The binder covers a surface of its target where a helix lies beside a β-strand, with loops at one end. Small nonpolar side chains line the middle of this patch, and charged ones ring it. The target is an Asp23/Gls24 family envelope stress response protein from Oscillospiraceae.

Target sequence: MDNVKSASRTICISDNVLSRVVELAAQEVEGVAGLSPDYDAVTVENLGGAASVNVQVIVKNGCRAVAVANQVQKAVKQGIQDMTGITTVRVNVEVGGMASAE

Starting design, an 88-residue minibinder: MKLIVAVFRFPPDEDEEEVFDFEEFEEDVEELTVEELFAILIKALAKRFKLKPSESSFRPRFDDNDGDGTTITFKHKGYTYLFIFIYD

A model of the two together, with the target as the first chain:
């Protein structure tokens, strides 16, 4: 019994679409210089009625770290909710570097 | 009011927590720049665990707490380091 993925495909929004939503939402946040260049900078797990997101960002020097992280979480949650209607969204923000473009 | 940082280390594939410690800070974590916060995290890792991660490997993760407090996770060489920021 390991076909859980096929049982949960009632609403089919591809991980690529959700990843693009996350990418756009995170970069709209003031203080975010961009996404980490790693191939796995955005990870989205659609759990049917919930979503789990990890996003790796690069933050501009001098910005308040907690505020930027919280704003990324809010923006990504809002973007996913707007696209999918999923209200239970967990967003973890990994800071993969700091921009030194002072 | 003061900020207390609880620092935990969890070994890979083990049942028990290795280290638990508190550090007190006079600063509000929400007022810290990214540079200041990273310095605090790196100082804590060095002081408590004698760990000095390279800048390329230091990728702290801000865990989602629904905006309720600040919890940061850092994984290094199979160990998980958890920082919980508690306001007094």
């Amino acid at each position: 019994m390991d076909n859980v993925k096929s049982a949960s495909r009632t609403i089919c929004i591809s991980d690529n679409v959700l990843s693009r939503v996350v990418e756009l939402a995170a970069q709209e946040v003031e203080g975010v210089a961009g996404l980490s260049p790693d191939y796995d900078a955005v990870t989205v797990e659609n759990l049917g009625g919930a979503a789990s997101v990890n996003v790796q960002v690069i933050v501009k020097n001098g910005c308040r770290a907690v505020a930027v992280a919280n704003q990324v979480q809010k923006a990504v949650k809002q973007g996913i909710q707007d696209m999918t209607g999923i209200t239970t969204v967990r967003v973890n923000v990994e800071v993969g570097g700091m921009a030194s473009a002072e | 009011m003061k900020l207390i940082v609880a620092v935990f280390r969890f070994p890979p594939d083990e049942d028990e927590e290795e280290v638990f410690d508190f550090e007190e800070f006079e600063e509000d974590v929400e007022e810290l720049t990214v540079e200041e916060l990273f310095a605090i995290l790196i100082k804590a890792l060095a002081k408590r665990f004698k760990l000095k991660p390279s800048e390329s490997s230091f990728r702290p993760r801000f865990d989602d707490n629904d905006g309720d407090g600040t919890t940061i996770t850092f994984k290094h060489k199979g160990y998980t380091y958890l920082f919980i920021f508690i306001y007094d």

All structures here are computer models, and their effects on binding are predicted rather than measured. Each step makes several changes to the best design so far, and these are carried forward only if the prediction improves.

## Step 1: E35R/R59P/D63W

Binder E35 rests against target N61 and M98 and hydrogen-bonds to the G62 backbone. Binder R59 forms a salt bridge with target D38 and a hydrogen bond with Q56, while binder D63 only grazes the surface.

Against the starting design, predicted binding is far weaker. No reliable complex emerges. Proline cannot replace arginine's polar contacts and may distort the loop, although the other changes could share the blame.

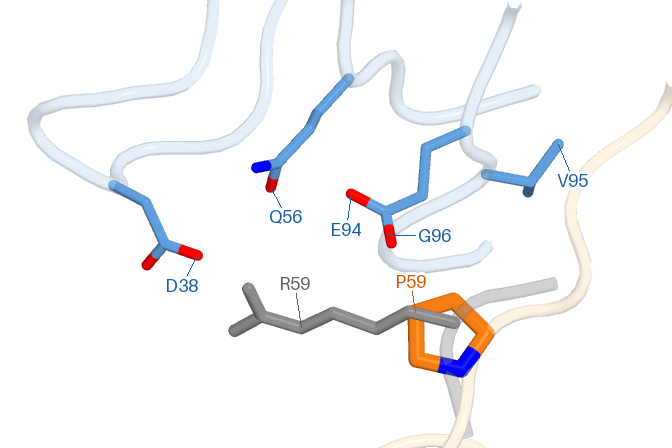
R59P overlaid on the earlier pose, with the old side chain gray, the new one orange, and target residues including D38, Q56 and G96 blue. These views use one predicted model apiece and draw its polar contacts as dashes; the text counts only contacts that most of the models share.

## Step 2: E35L/R61V

Binder E35 sits early in the first helix, beside target N61, G62 and M98. Binder R61 lies across target strand residues N92 and E94.

These changes leave predicted affinity about the same and are not kept. Leucine and valine preserve the packing, though the hydrogen bond to target G62 disappears. Neither original charge appears indispensable in this pairing.

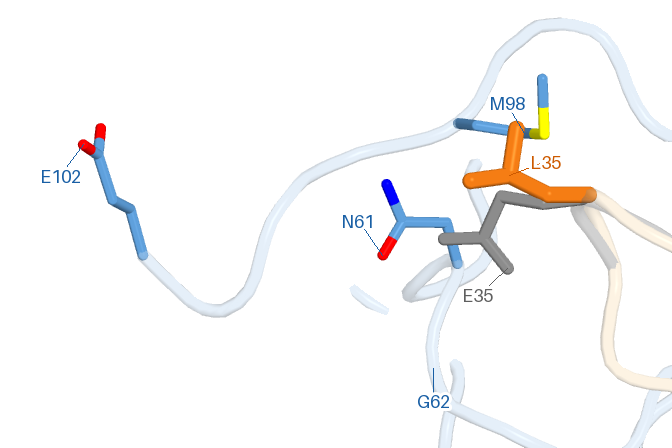
E35L beside target N61, G62 and M98.

## Step 3: E30K/L32H/D63Q

Binder E30 leans on target V66, binder L32 shares a backbone hydrogen bond with target A65, and binder D63 brushes target Q73 and N92.

Modelled binding is worse than that of the best design so far. H32 keeps the backbone bond and Q63 gains one to target Q73, but K30 makes little contact and binder F38 parts from target M98. Binder R61 also gains polar contacts, so the interface gives no clear explanation.

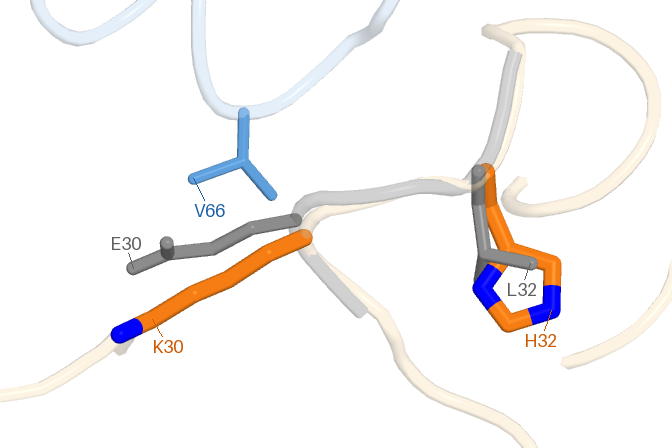
L32H and E30K near target V66.

## Step 4: V34M/F62D/T70F

Binder V34 nestles among target V59, A65 and M98, and binder F62 covers target A65, V66, A69 and V95. Binder T70, on a strand, just reaches target V66.

Following these changes, the binder is expected to bind far less tightly. Its placement becomes uncertain. Burying aspartate among nonpolar side chains is probably costly, and methionine may crowd the space that valine fills.

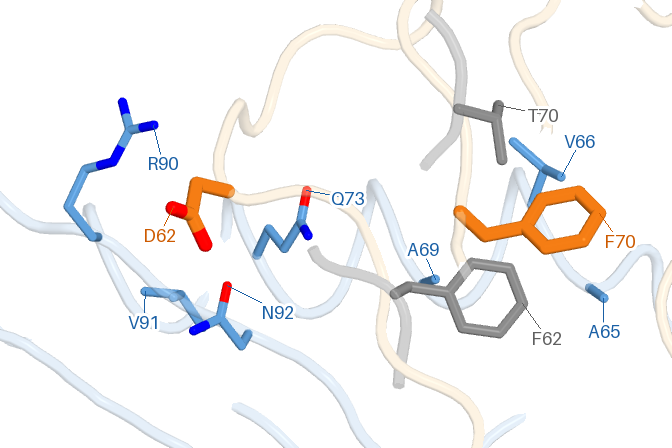
F62D and T70F overlaid on the earlier pose, near target A65, V66, A69 and Q73.

## Step 5: R59K/F62V

Binder R59 contacts target D38, Q56 and G96. Binder F62 spans the nonpolar patch between the target's helix and strand.

The computed effect on binding is roughly neutral, and the pair is dropped. Lysine reproduces arginine's contacts. V62 keeps its backbone hydrogen bonds but packs only against target A69. Binder F38 leaves target M98, while binder T70 settles onto target V66, perhaps compensating for the missing ring.

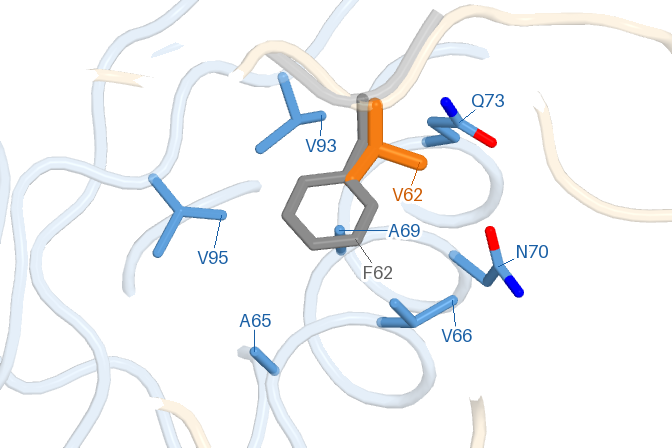
F62V with target A65, V66, A69 and V95.

## Step 6: E30A/R61Y/D63K

Binder E30 touches target V66, binder R61 lies over target N92 and E94, and binder D63 is at the margin.

At first look, the prediction is that this set hurts binding badly. The model finds no dependable arrangement. Lysine might be unwelcome near target K77 and R90, but no single change can be blamed.

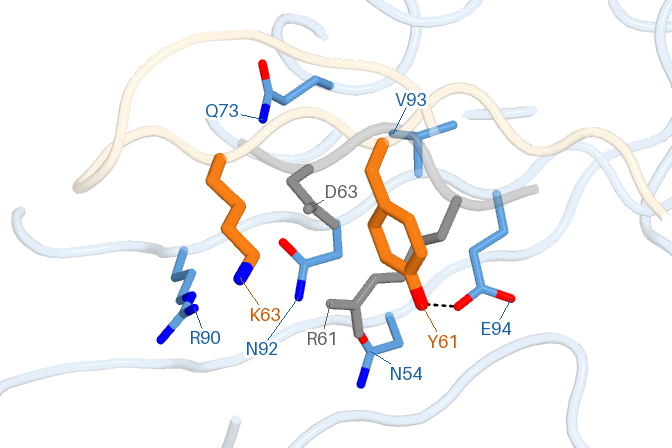
R61Y and D63K near target Q73, R90, N92 and E94.

## Step 7: L51V/F58I/D63I

All three are loop positions. Binder L51 has no lasting target contact, binder F58 skims target V95, and binder D63 skims target Q73 and N92.

Compared with the best design so far, predicted binding is stronger, and all three changes are carried forward. The new side chains remain peripheral. Binder R61 gains a salt bridge to target E94, while binder E35 loses touch with target M98. The benefit may be indirect, with β-branched residues steadying the loop that follows the target strand.

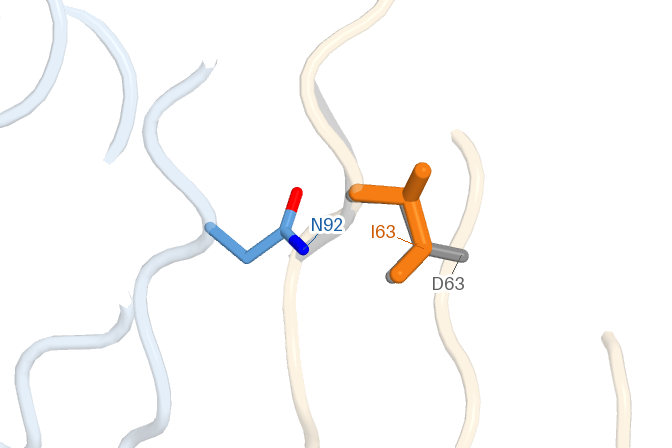
D63I beside target N92.

## Step 8: E35D/L37G

In the binder's first helix, E35 reaches target N61 and G62, and L37 rests on target A65.

These changes sharply decrease predicted affinity. No convincing binding mode remains. Glycine removes a nonpolar side chain and tends to weaken helices, while the shorter aspartate may fall short of the target backbone.

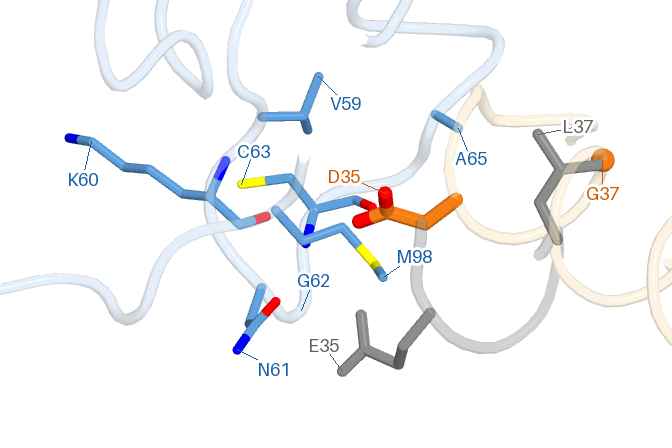
E35D and L37G overlaid on the earlier pose, near target N61, G62 and A65.

## Step 9: F38M/F62N/D64L

Binder F38 presses on target V95 and M98, and binder F62 covers the adjoining nonpolar patch. Binder D64 pairs with target K77 and hydrogen-bonds to the V91 backbone.

Predicted binding is far worse than that of the best design so far. The complex cannot be modelled with confidence. A likely cause is mismatched chemistry: a polar amide faces hydrocarbon, and leucine faces partners suited to a carboxylate.

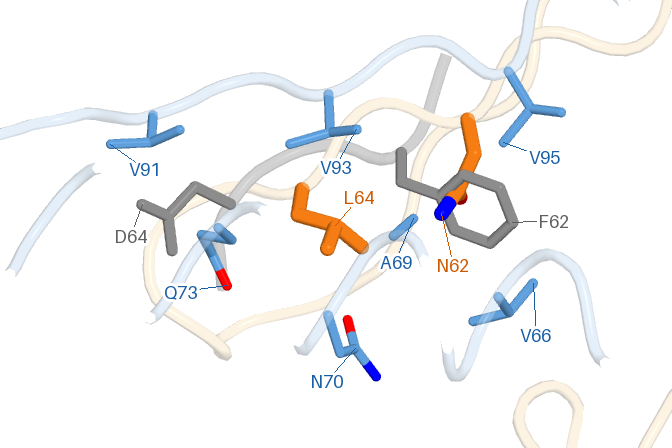
F62N and D64L with target V66, A69, Q73 and V91.

## Step 10: V29I/T33D/I58Y

Binder T33 lies against target G62, just ahead of the binder's first helix. Binder V29 and I58 lightly touch target V66 and V95, respectively.

After these changes, the binder is predicted to hold the target less tightly. The new residues make similar contacts, but binder V34 and E35 lose their hydrogen bonds to the backbone of target C63 and G62. Being adjacent, T33D is the plausible cause, though it is not tested alone.

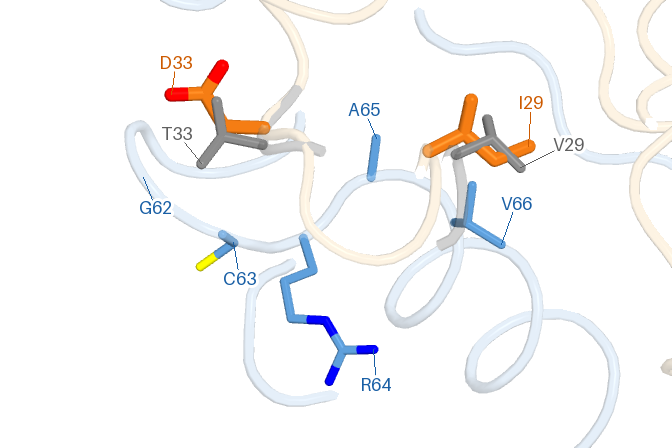
T33D and V29I along target G62 to V66.

## Step 11: L37Q/F38W

Binder L37 meets target A65, and its helix neighbour F38 meets target V95 and M98.

The predicted effect on binding is strongly negative. The binder has no well-defined position. Glutamine brings polarity to a nonpolar contact, and tryptophan may be too large for the space.

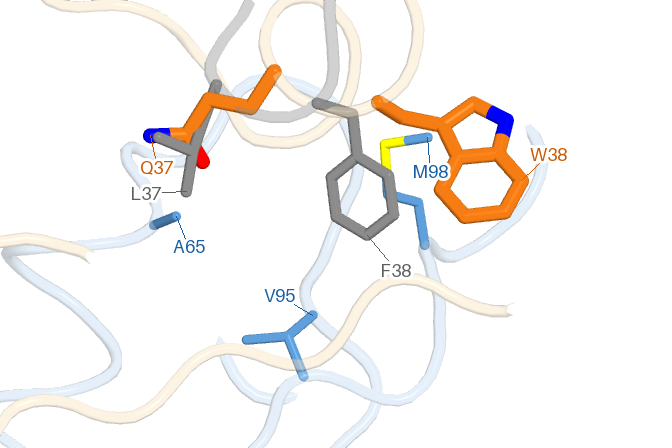
F38W and L37Q with target A65, V95 and M98.

## Step 12: E30M/R59L/R61Q

Binder E30 contacts target V66. Binder R59 and R61 form salt bridges with target D38 and E94, respectively.

In brief, this combination seems very damaging to modelled binding. No trustworthy interface results. Neutral replacements cannot form either salt bridge, and losing both together may be too much.

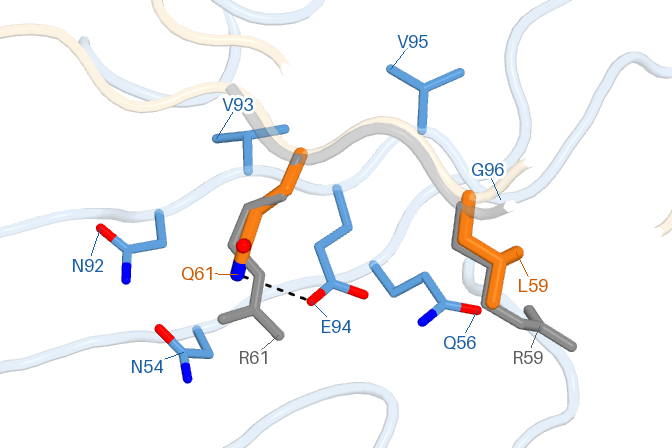
R59L and R61Q near target Q56, N92, E94 and G96.

## Step 13: E30D/A44L/R61D

Binder E30 sits against target V66, and binder R61 pairs with target E94. A44, in the binder's helix, makes no persistent contact.

Relative to the best design so far, computed binding is far weaker. The docking is unresolved. Aspartate at position 61 probably repels target E94, and leucine at 44 could disturb the binder's own packing.

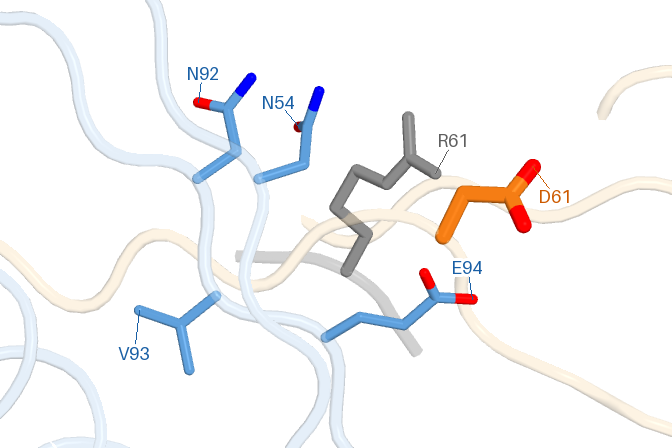
R61D overlaid on the earlier pose, near target N54, N92 and E94.

## Step 14: L32I/E35A/F62Y

Binder L32 and E35 hydrogen-bond to the backbone of target A65 and G62, respectively. Binder F62 occupies the nonpolar centre.

Together these changes greatly reduce predicted affinity. No credible complex is found. Tyrosine's hydroxyl may be buried without a partner, while alanine gives up most of the reach that glutamate and leucine share at position 35.

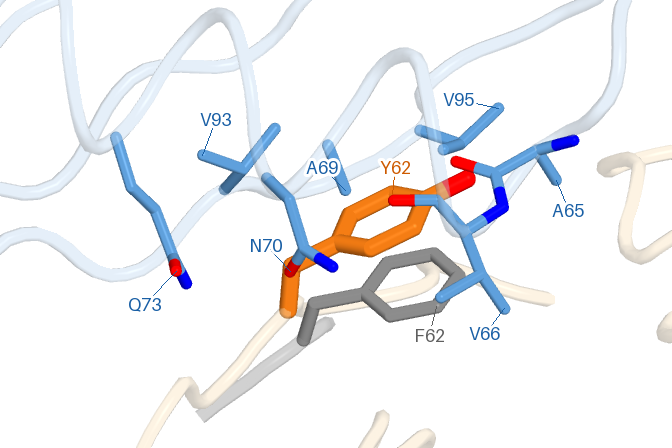
F62Y overlaid on the earlier pose, among target A65, V66, A69 and V95.

## Step 15: T33D/E35V

Binder T33 and E35 both meet the target loop around N61 and G62.

Expected binding is far poorer than that of the best design so far. The model cannot place the binder reliably. T33D already accompanied lost hydrogen bonds in step 10, and valine, shorter and less suited to a helix than leucine, may compound the problem.

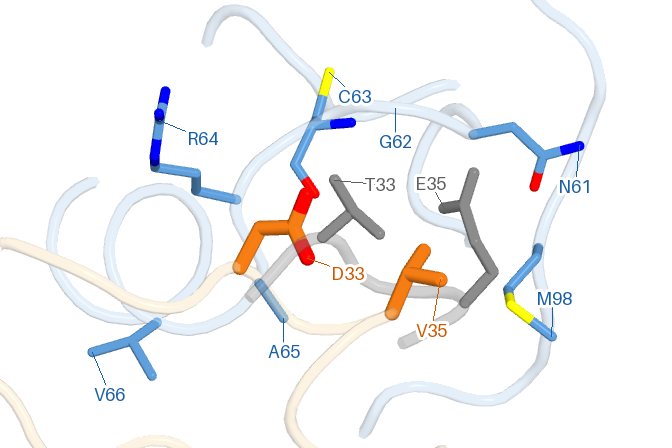
T33D and E35V overlaid on the earlier pose, near target N61, G62 and C63.

## Step 16: E55Q/R59Y/R61Y

Binder E55 touches target M98, while binder R59 and R61 engage the acidic target residues D38 and E94.

With these changes, the binder is predicted to bind much less tightly. It shifts on the surface: both tyrosines lie against target V95, and Q55 scarcely reaches target M98. Despite some new contacts, binder L32 loses its bond to target A65, and binder V34 and F38 leave target V59 and V95. Aromatic packing apparently fails to replace the positioning that the salt bridges provide.

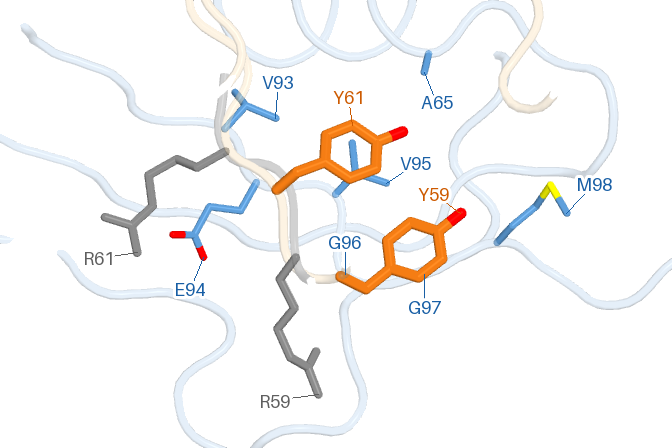
R59Y and R61Y beside target E94, V95, G96 and G97.

## Step 17: E30D/L32N/V34I

Binder E30 and L32 meet target V66 and A65. Binder V34 fits among target V59, A65 and M98, with a backbone bond to target C63.

On a quick reading of the prediction, this set hurts binding severely. No clear bound arrangement survives. The site around V34 may lack room for an extra carbon, or asparagine may unsettle the preceding loop.

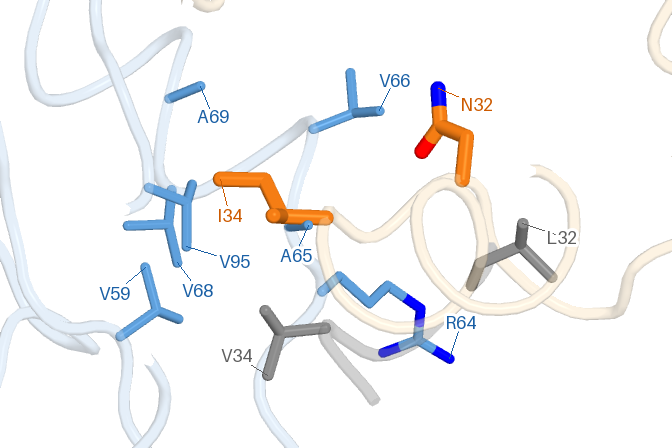
V34I and L32N overlaid on the earlier pose, near target V59, A65 and V66.

## Step 18: E30N/G67S

Binder E30 leans on target V66, and binder G67 lies in a loop without steady target contact.

The predicted effect on binding is positive, and both changes are kept. N30 only brushes target R64 and V66, and S67 still makes no lasting contact. Binder D66 switches its salt bridge from target K77 to R90. Serine may restrict that loop usefully, but the contacts do not show which change helps.

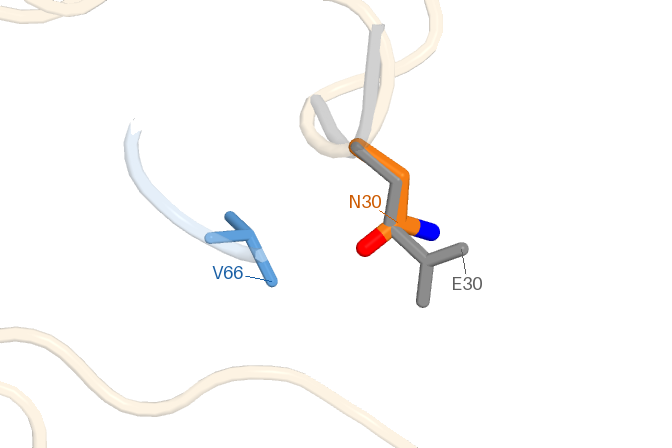
E30N beside target V66.

## What the target wants

The best design overall carries L51V/F58I/D63I and E30N/G67S. It has a confidently modelled interface and is predicted to bind better than the start.

Final sequence: MKLIVAVFRFPPDEDEEEVFDFEEFEEDVNELTVEELFAILIKALAKRFKVKPSESSIRPRFIDNDSDGTTITFKHKGYTYLFIFIYD

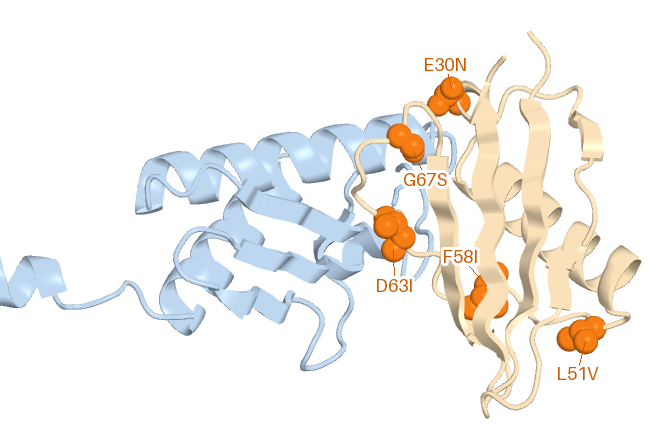
The final complex, with the target pale blue, the binder pale orange, and side chains that differ from the start as orange spheres.

The predictions favor a nonpolar centre made of binder V34, L37, F38 and F62, covering target V59, A65, V66, A69, V95 and M98. Valine is tolerated at position 62. Backbone hydrogen bonds align both sides, joining binder 32 and 34 to target A65 and C63, and binder 60 and 62 to target V95 and V93.

Around the rim, they favor complementary charges: arginine or lysine at binder 59 for target D38, arginine at 61 for target E94, and acids at 31, 64 and 66 for target R64, K77 and R90. Position 35 suits glutamate, although leucine there with valine at 61 is about equivalent in the starting design.

The predicted gains come from peripheral loop changes that leave this centre intact. Sets that put polar or larger residues in the centre, remove the positive charge at 59, or place aspartate at 33 or 61 all fare worse and are best avoided. Because every step combines changes, these preferences for individual positions remain inferences.